# Mutating a minibinder against a Nitrospirota response regulatory domain

The target is a response regulatory domain-containing protein from unclassified Nitrospirota: MKILIVEDDKDTLTLVHHFLQETDFKVVTCRRGDEALDMVIKEQPDLAIIDGLLPGIHGFELSKIIKEDKSLKKNPKVLIMSSVYKGLKYKSEAITKYKADDYIIKPINKSELLKKVNKLLK

The starting binder, 66 residues long: NPNEPDPNYVQMLFWPGGVPMSNRFKYYQAAQIAARYLERKHGVPVRIERVTREEYERRVREMMAQ

Predicted complex (target, then binder):
């Protein structure tokens, strides 16, 4: 199984990648929302872990695009990474409006990340 | 192969009147997916144009200069 991580902050990206290294999942990364569409086509991930704030296409919009576009051979599961300081309703909107399968609040906790990833890929 | 990305070029999106967006894609299919989404969301046509990376940088720089 393959995971795409989309995060523009290099330190956060390397941390999340590191947390997943104990798993057998193959991991690919990119730092822009528009680049992420290229990566979904190229790499065919089973899960996309997407930061809500990205250059190019914002992560919430990217989630909706990936989940709803009928031309994709595979629509990955989507886990949104979000900051708690962006408002209380972003949690509900991530799931209902933007079609994310789950979300996780930054700063990223390893134990919580692995629990959510394993649940989404089962 | 028409689906193979040329590394010297990117796919760029434009609003009506030739107004550029900062999004860039290697694959034409990725640009098409983004364009369909934006057309649906905003109710206006979105044009895709393949440009060199240099031309992309020039157009984005002009957009940000305001």
């Amino acid at each position: 199984m393959k995971i795409l991580i989309v995060e523009d902050d290099k330190d956060t990206l390397t941390l999340v990648h590191h947390f997943l290294q104990e798993t057998d999942f193959k991991v690919v990364t990119c730092r822009r929302g528009d680049e992420a569409l290229d990566m979904v086509i190229k790499e065919q991930p089973d899960l996309a872990i997407i930061d809500g704030l990205l250059p190019g296409i914002h992560g919430f919009e990217l989630s909706k695009i990936i989940k709803e576009d009928k031309s994709l051979k595979k629509n990955p599961k989507v886990l949104i990474m979000s900051s708690v300081y962006k408002g209380l309703k972003y949690k509900s909107e991530a799931i209902t409006k933007y079609k994310a399968d789950d979300y996780i609040i930054k700063p990223i906790n390893k134990s919580e990340l692995l629990k959510k990833v394993n649940k989404l890929l089962k | 192969n028409p689906n193979e990305p040329d590394p010297n070029y990117v796919q760029m999106l434009f609003w009506p009147g030739g107004v550029p967006m900062s999004n860039r894609f290697k694959y034409y299919q990725a640009a098409q997916i983004a364009a369909r989404y934006l057309e649906r969301k905003h109710g206006v046509p979105v044009r895709i144009e393949r440009v060199t990376r240099e031309e992309y940088e020039r157009r984005v720089r002009e957009m940000m200069a305001q």

The site is a mostly helical surface on the target, with hydrophobic L37, I41, I57, I65 and L72 among charged residues such as D34, D38, E61, K64 and D69. The binder meets it with a loop (N23 to Y27) and the first helix, which follows that loop.

All structures and outcomes here are computed predictions, unverified by experiment. Each mutant is compared with its parent, the best design up to that point.

## The loop and the face of the first helix

S22M with K26M is predicted to stabilize the complex. Binder position 22 only grazes target R32 and D34, before and after. Position 26 keeps its backbone hydrogen bond to target D38 and still rests against it. Methionine can supply that packing without a charge, but the unchanged contacts don't explain the gain or show which mutation matters. This mutant becomes the parent.

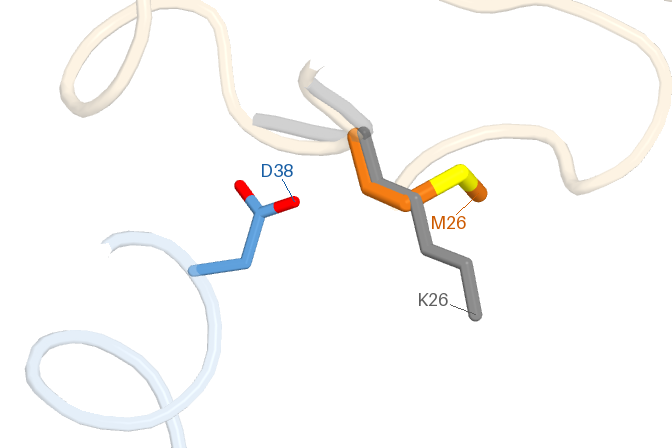
K26M beside target D38, with the old side chain in gray, the new one in orange and target residues in blue. Throughout, dashed lines are the polar contacts of just the one model drawn; some don't hold up in repeat predictions, and the text doesn't count them.

With E4Y and A30Y, predicted affinity falls sharply. The model finds no reliable placement for the binder. Its E4 has no lasting contact in the parent, whereas A30 sits against target L37 and D38. A tyrosine ring may not fit where a methyl group does, though the mutations aren't tested separately.

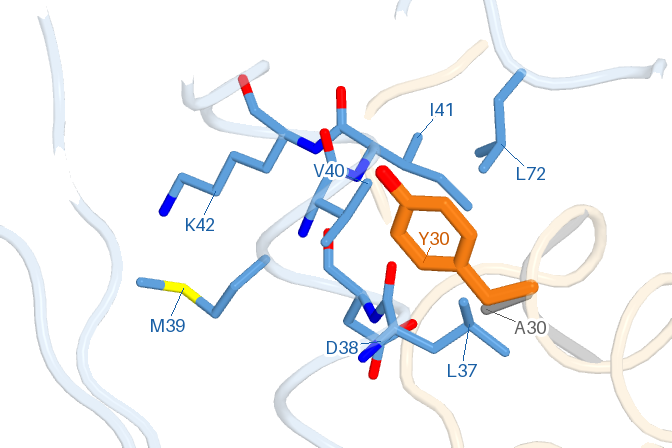
A30Y laid onto the parent's pose, with target L37, D38, M39, V40, I41, K42 and L72.

One would expect the Q29M/Y37A mutant to bind much more weakly than the parent. Its position on the target is uncertain. In the parent, binder Q29 lies against target I41 and hydrogen-bonds to the S71 backbone, while binder Y37 covers E61 and I65 and hydrogen-bonds to E61. Methionine lacks the amide, and alanine lacks both ring and hydroxyl, so either loss could matter.

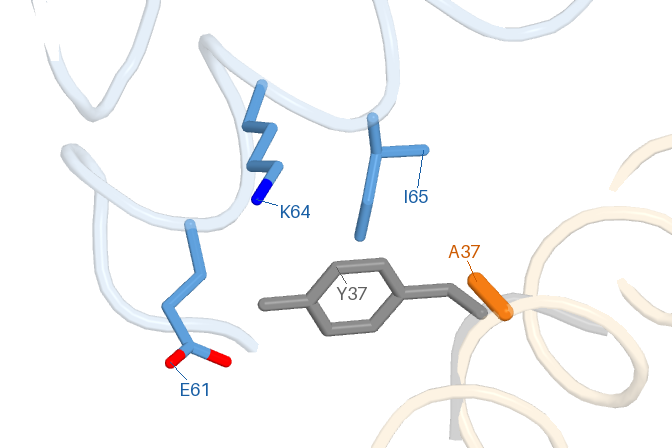
Y37A laid onto the parent's pose, with target E61, K64 and I65.

## From the second helix back to the contact face

The R59I mutant should, by prediction, bind about as well as the parent. Position 59 is in the binder's second helix, and neither side chain makes steady contact with the target, which probably explains the indifference. The parent stays.

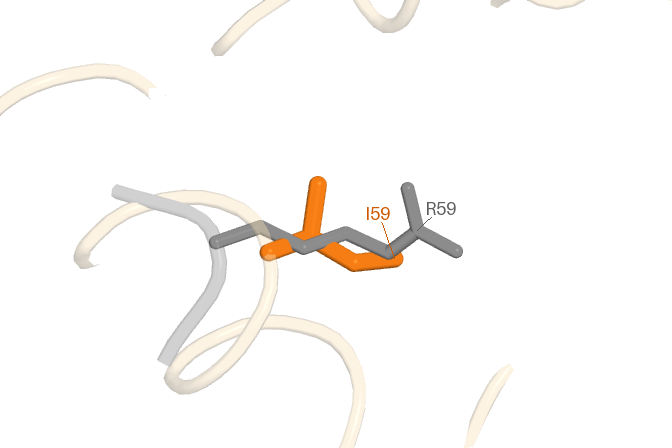
R59I, with no target residue close enough to draw.

Q29R with Y37Q severely compromises predicted affinity. No convincing binding mode emerges. Arginine puts a longer, charged side chain where binder Q29 fits beside target I41 and S71. Glutamine at 37 can hydrogen-bond, but has no ring to lay over target I65. Both mutants that change this pair fare badly, so I can't divide the blame.

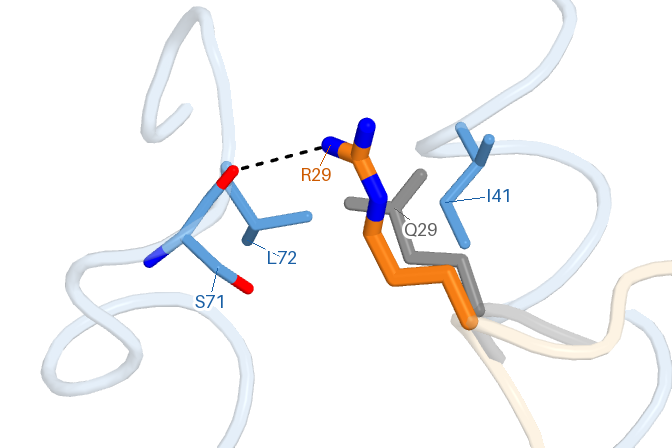
Q29R with target I41, S71 and L72.

Taken together, F25L and M26N appear to strongly disfavor binding in the model. The docking is again unreliable. In the parent's loop, F25 spans target D34, L37 and I57, and M26 leans on D38. Leucine is hydrophobic but lacks the broad, flat face of phenylalanine, and asparagine is shorter and more polar than methionine. Either could loosen the loop's fit.

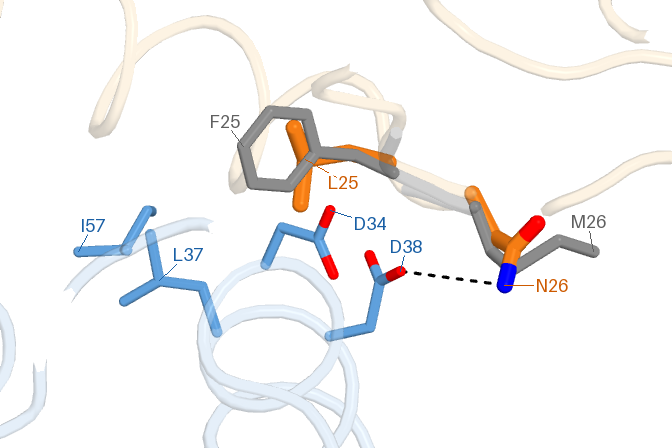
F25L and M26N with target D34, L37, D38 and I57.

Q29M with K41R is predicted to destabilize the complex badly. The model cannot place this mutant with confidence. Binder K41, farther along the first helix, forms a salt bridge with target E61 in the parent, and arginine keeps the charge needed for that. This makes losing Q29's hydrogen bond to the target S71 backbone a tempting explanation, although arginine's bulk could also be responsible.

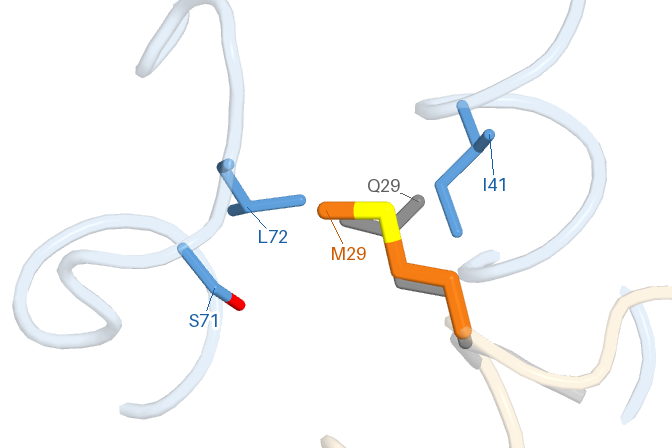
Q29M with target I41, S71 and L72.

When the binder carries Y27I, its predicted affinity drops steeply. This loop position keeps its backbone hydrogen bond to target D38 and its packing on D38 and I41, but no longer reaches K42. The neighboring binder M26 also loses its packing on D38. The short, branched isoleucine seems to cover less surface than tyrosine and to disturb how the loop sits.

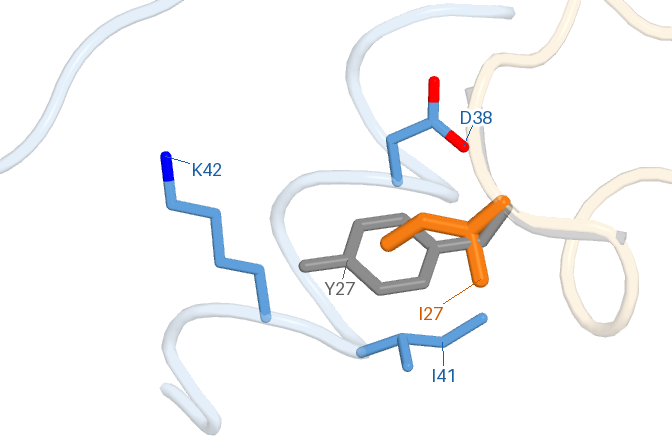
Y27I with target D38, I41 and K42.

One would expect F25E/A30G/Y56W to bind far less tightly than the parent. There is no dependable model of the complex. Glutamate replaces the binder's F25 ring with a negative charge near target D34 and hydrophobic L37. Glycine removes the methyl that A30 presses against L37 and D38, and tends to weaken helices. Binder Y56, in the second helix, has no steady contact to lose. I suspect the first two, but none is isolated.

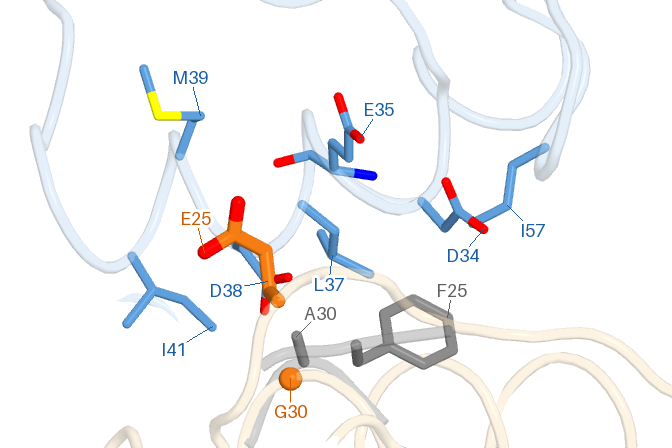
F25E and A30G laid onto the parent's pose, with target D34, E35, L37, D38, M39, I41 and I57.

## The charged edge and the first strand

The K41E mutant is predicted to bind more avidly than the parent. Reversing this binder charge swaps a salt bridge with target E61 for one with target K64. With both charges available nearby, the lysine may simply be the better-placed partner, and binder Y37 already engages E61. K41E is carried forward into the new parent.

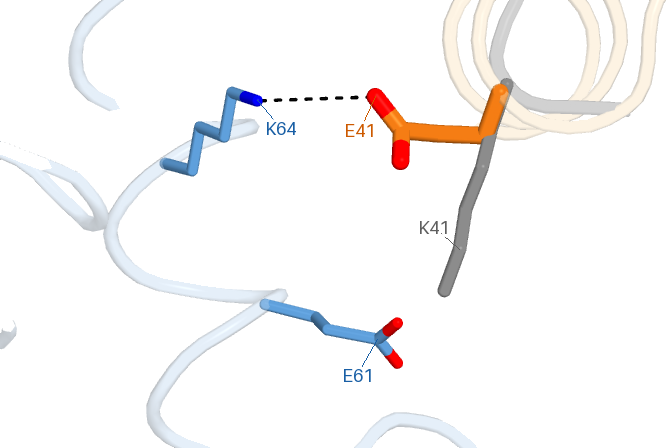
K41E with target E61 and K64.

The Q11F mutation leaves predicted affinity essentially intact. Position 11 lies in the binder's first strand and has no persistent target contact as either glutamine or phenylalanine. The added ring apparently has nothing on the target to pack against, and the parent is kept.

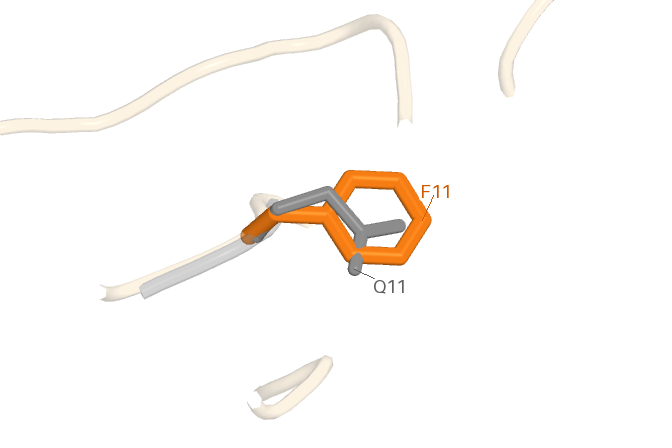
Q11F, with no target residue near enough to show.

## Around the target's D34 and L37

As a set, R24I, A30P and R40Q appear very unfavorable for modelled binding. The binder has no well-defined placement. In the parent, loop residue R24 makes a backbone hydrogen bond to target D34 and a salt bridge with E35, while lying against the like-charged R32. Isoleucine removes both the attraction and the repulsion. Binder R40 only brushes target E68. Proline at 30 could distort the helix just where it meets target L37 and D38, though that is an inference from a triple mutant.

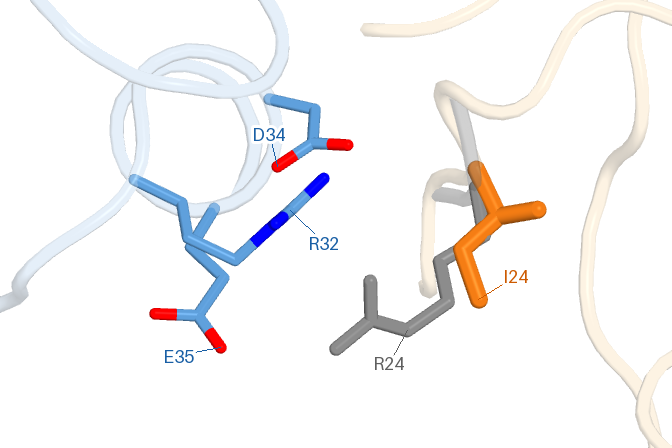
R24I laid onto the parent's pose, with target R32, D34 and E35.

R24W/Q29M/A30T is predicted to greatly destabilize the complex. Here too the binding mode is unresolved. Tryptophan cannot keep binder R24's salt bridge with target E35, methionine gives up Q29's hydrogen bond, and threonine adds a branch in A30's place against target L37 and D38. Tyrosine, glycine, proline and threonine at 30 have all appeared in poor mutants, suggesting a snug, helical spot suited to alanine, but each came with other mutations.

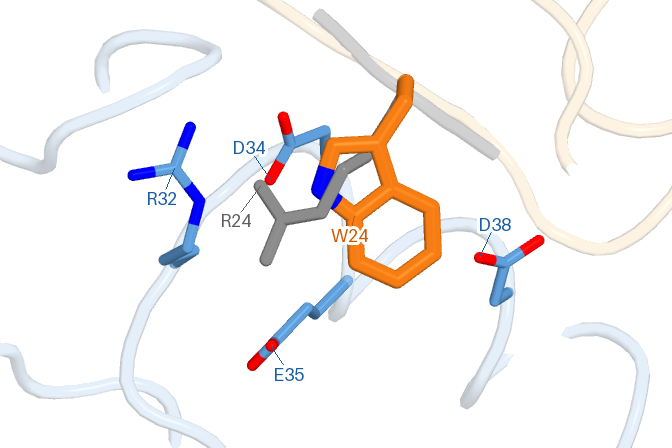
R24W laid onto the parent's pose, with target R32, D34, E35 and D38.

With N23Q, F25Y and Y27F in the binder's loop, predicted affinity falls a long way. Yet Q23 keeps the hydrogen bond to the target G56 backbone and adds packing on D34 and G56. Y25 still covers target D34, L37 and I57, and F27 retains its contacts with D38, I41 and K42. The contacts don't explain this result, but they do show that conservative swaps can preserve every partner and still fare poorly.

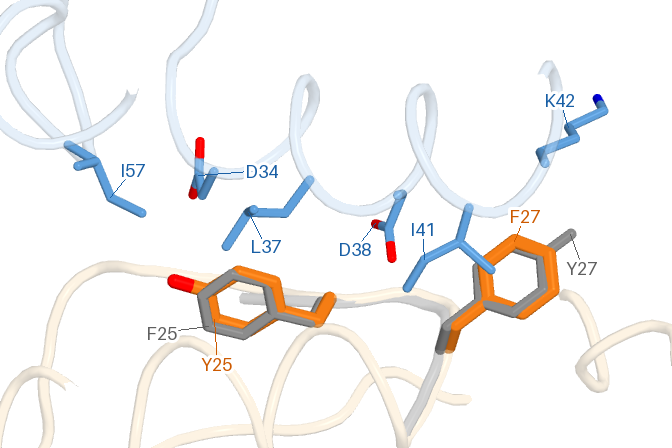
Y27F and F25Y with target D34, L37, D38, I41, K42 and I57.

One would expect Q11F/A34L/R59I to bind more tightly than the parent. Binder positions 11 and 59 still make no steady contact. In the first helix, A34 only skims target L37, whereas leucine reaches the hydrophobic I57. Binder F25 trades I57 for D38, Q29 gains a further hydrogen bond to S71, and R24 loses both its E35 salt bridge and its like-charge encounter with R32.

Since Q11F and R59I each looked neutral earlier, A34L is the likeliest source of the gain, although it is never tested alone. All three mutations pass into the new parent.

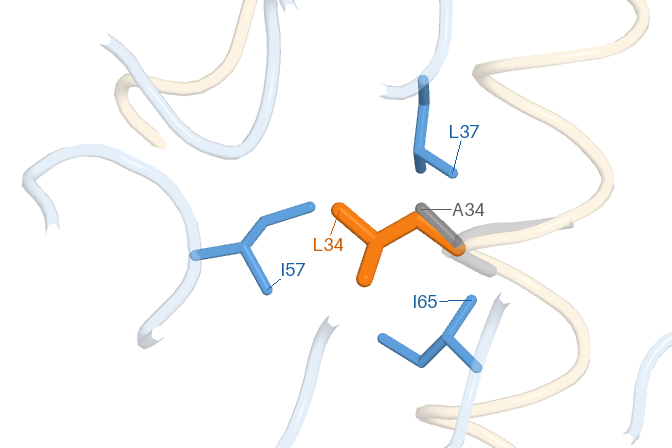
A34L with target L37, I57 and I65.

The F25A mutant is expected to bind far less avidly than the parent. The binder's ring lies across target D34, L37 and D38, while alanine only just reaches D38. Binder R24 recovers its salt bridge with E35, but Y37 loses its hydrogen bond to E61. This single mutation suggests that F25 helps seat the whole interface, which fits the poor showing of the mutants carrying leucine, glutamate or tyrosine here.

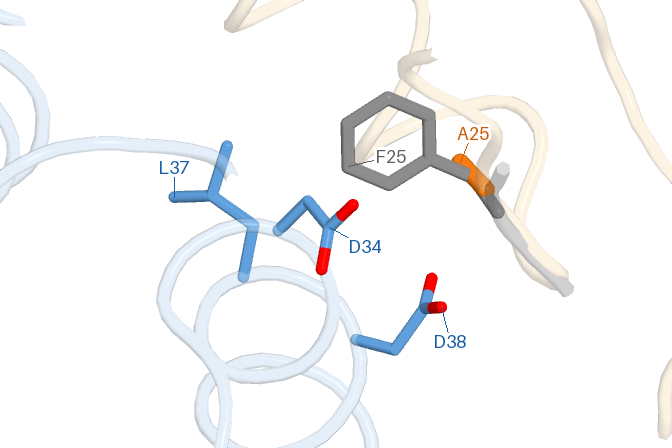
F25A with target D34, L37 and D38.

## Beside the target's D69 loop

The R36K mutation has little effect on predicted affinity. Binder R36, in the first helix, forms a salt bridge with target D69 and a hydrogen bond to S71, and lysine holds neither steadily. Those bonds may be worth little because water competes for them. The parent keeps its arginine.

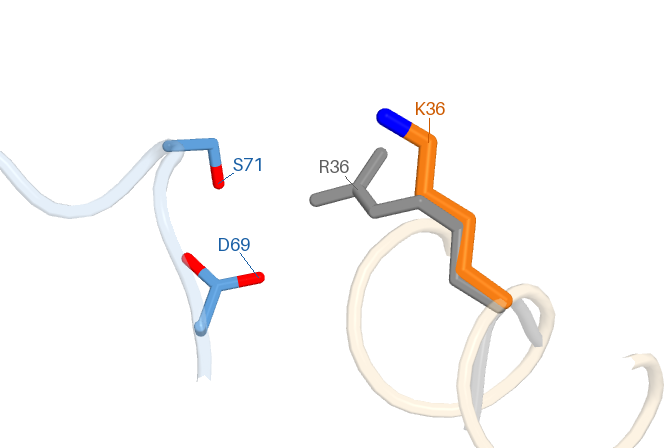
R36K with target D69 and S71.

## The whole interface

The best design carries Q11F, S22M, K26M, A34L, K41E and R59I. It has a confidently modelled interface and is predicted to bind far better than the starting binder.

Its sequence: NPNEPDPNYVFMLFWPGGVPMMNRFMYYQAAQILARYLEREHGVPVRIERVTREEYERIVREMMAQ

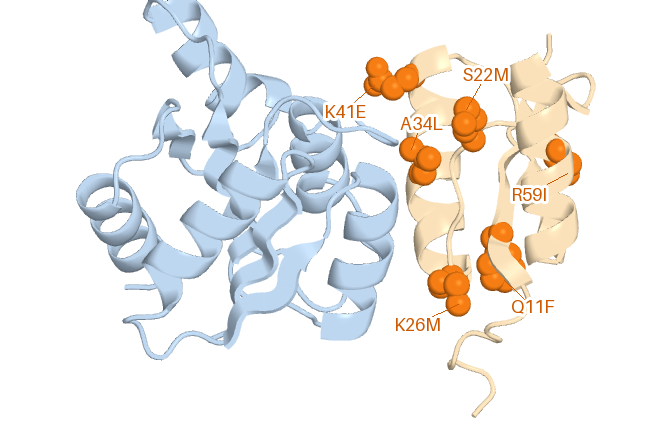
The whole final complex, with the target in pale blue, the binder in pale orange and side chains that differ from the start as orange spheres.

The predictions favor a binder loop that hydrogen-bonds to target D38 through the backbone at 26 and 27, with phenylalanine at 25 over L37 and tyrosine at 27 reaching I41 and K42. Single mutations support both rings. Methionines at 22 and 26 are favored as a pair.

On the binder's first helix, they favor an acid at 41 facing target K64 and, probably, leucine at 34 against I57. With less certainty, they favor keeping alanine at 30, glutamine at 29 for target S71, and tyrosine at 37 for E61 and I65. Binder I33 packs against target L37, D69 and L72 but is untested. Position 36 tolerates lysine, and the swaps at 11 and 59 do little alone.

The changes to avoid, on these predictions, are shrinking the rings at 25 or 27 and, more tentatively, crowding or distorting position 30 or stripping the hydrogen-bonding groups from 29 and 37.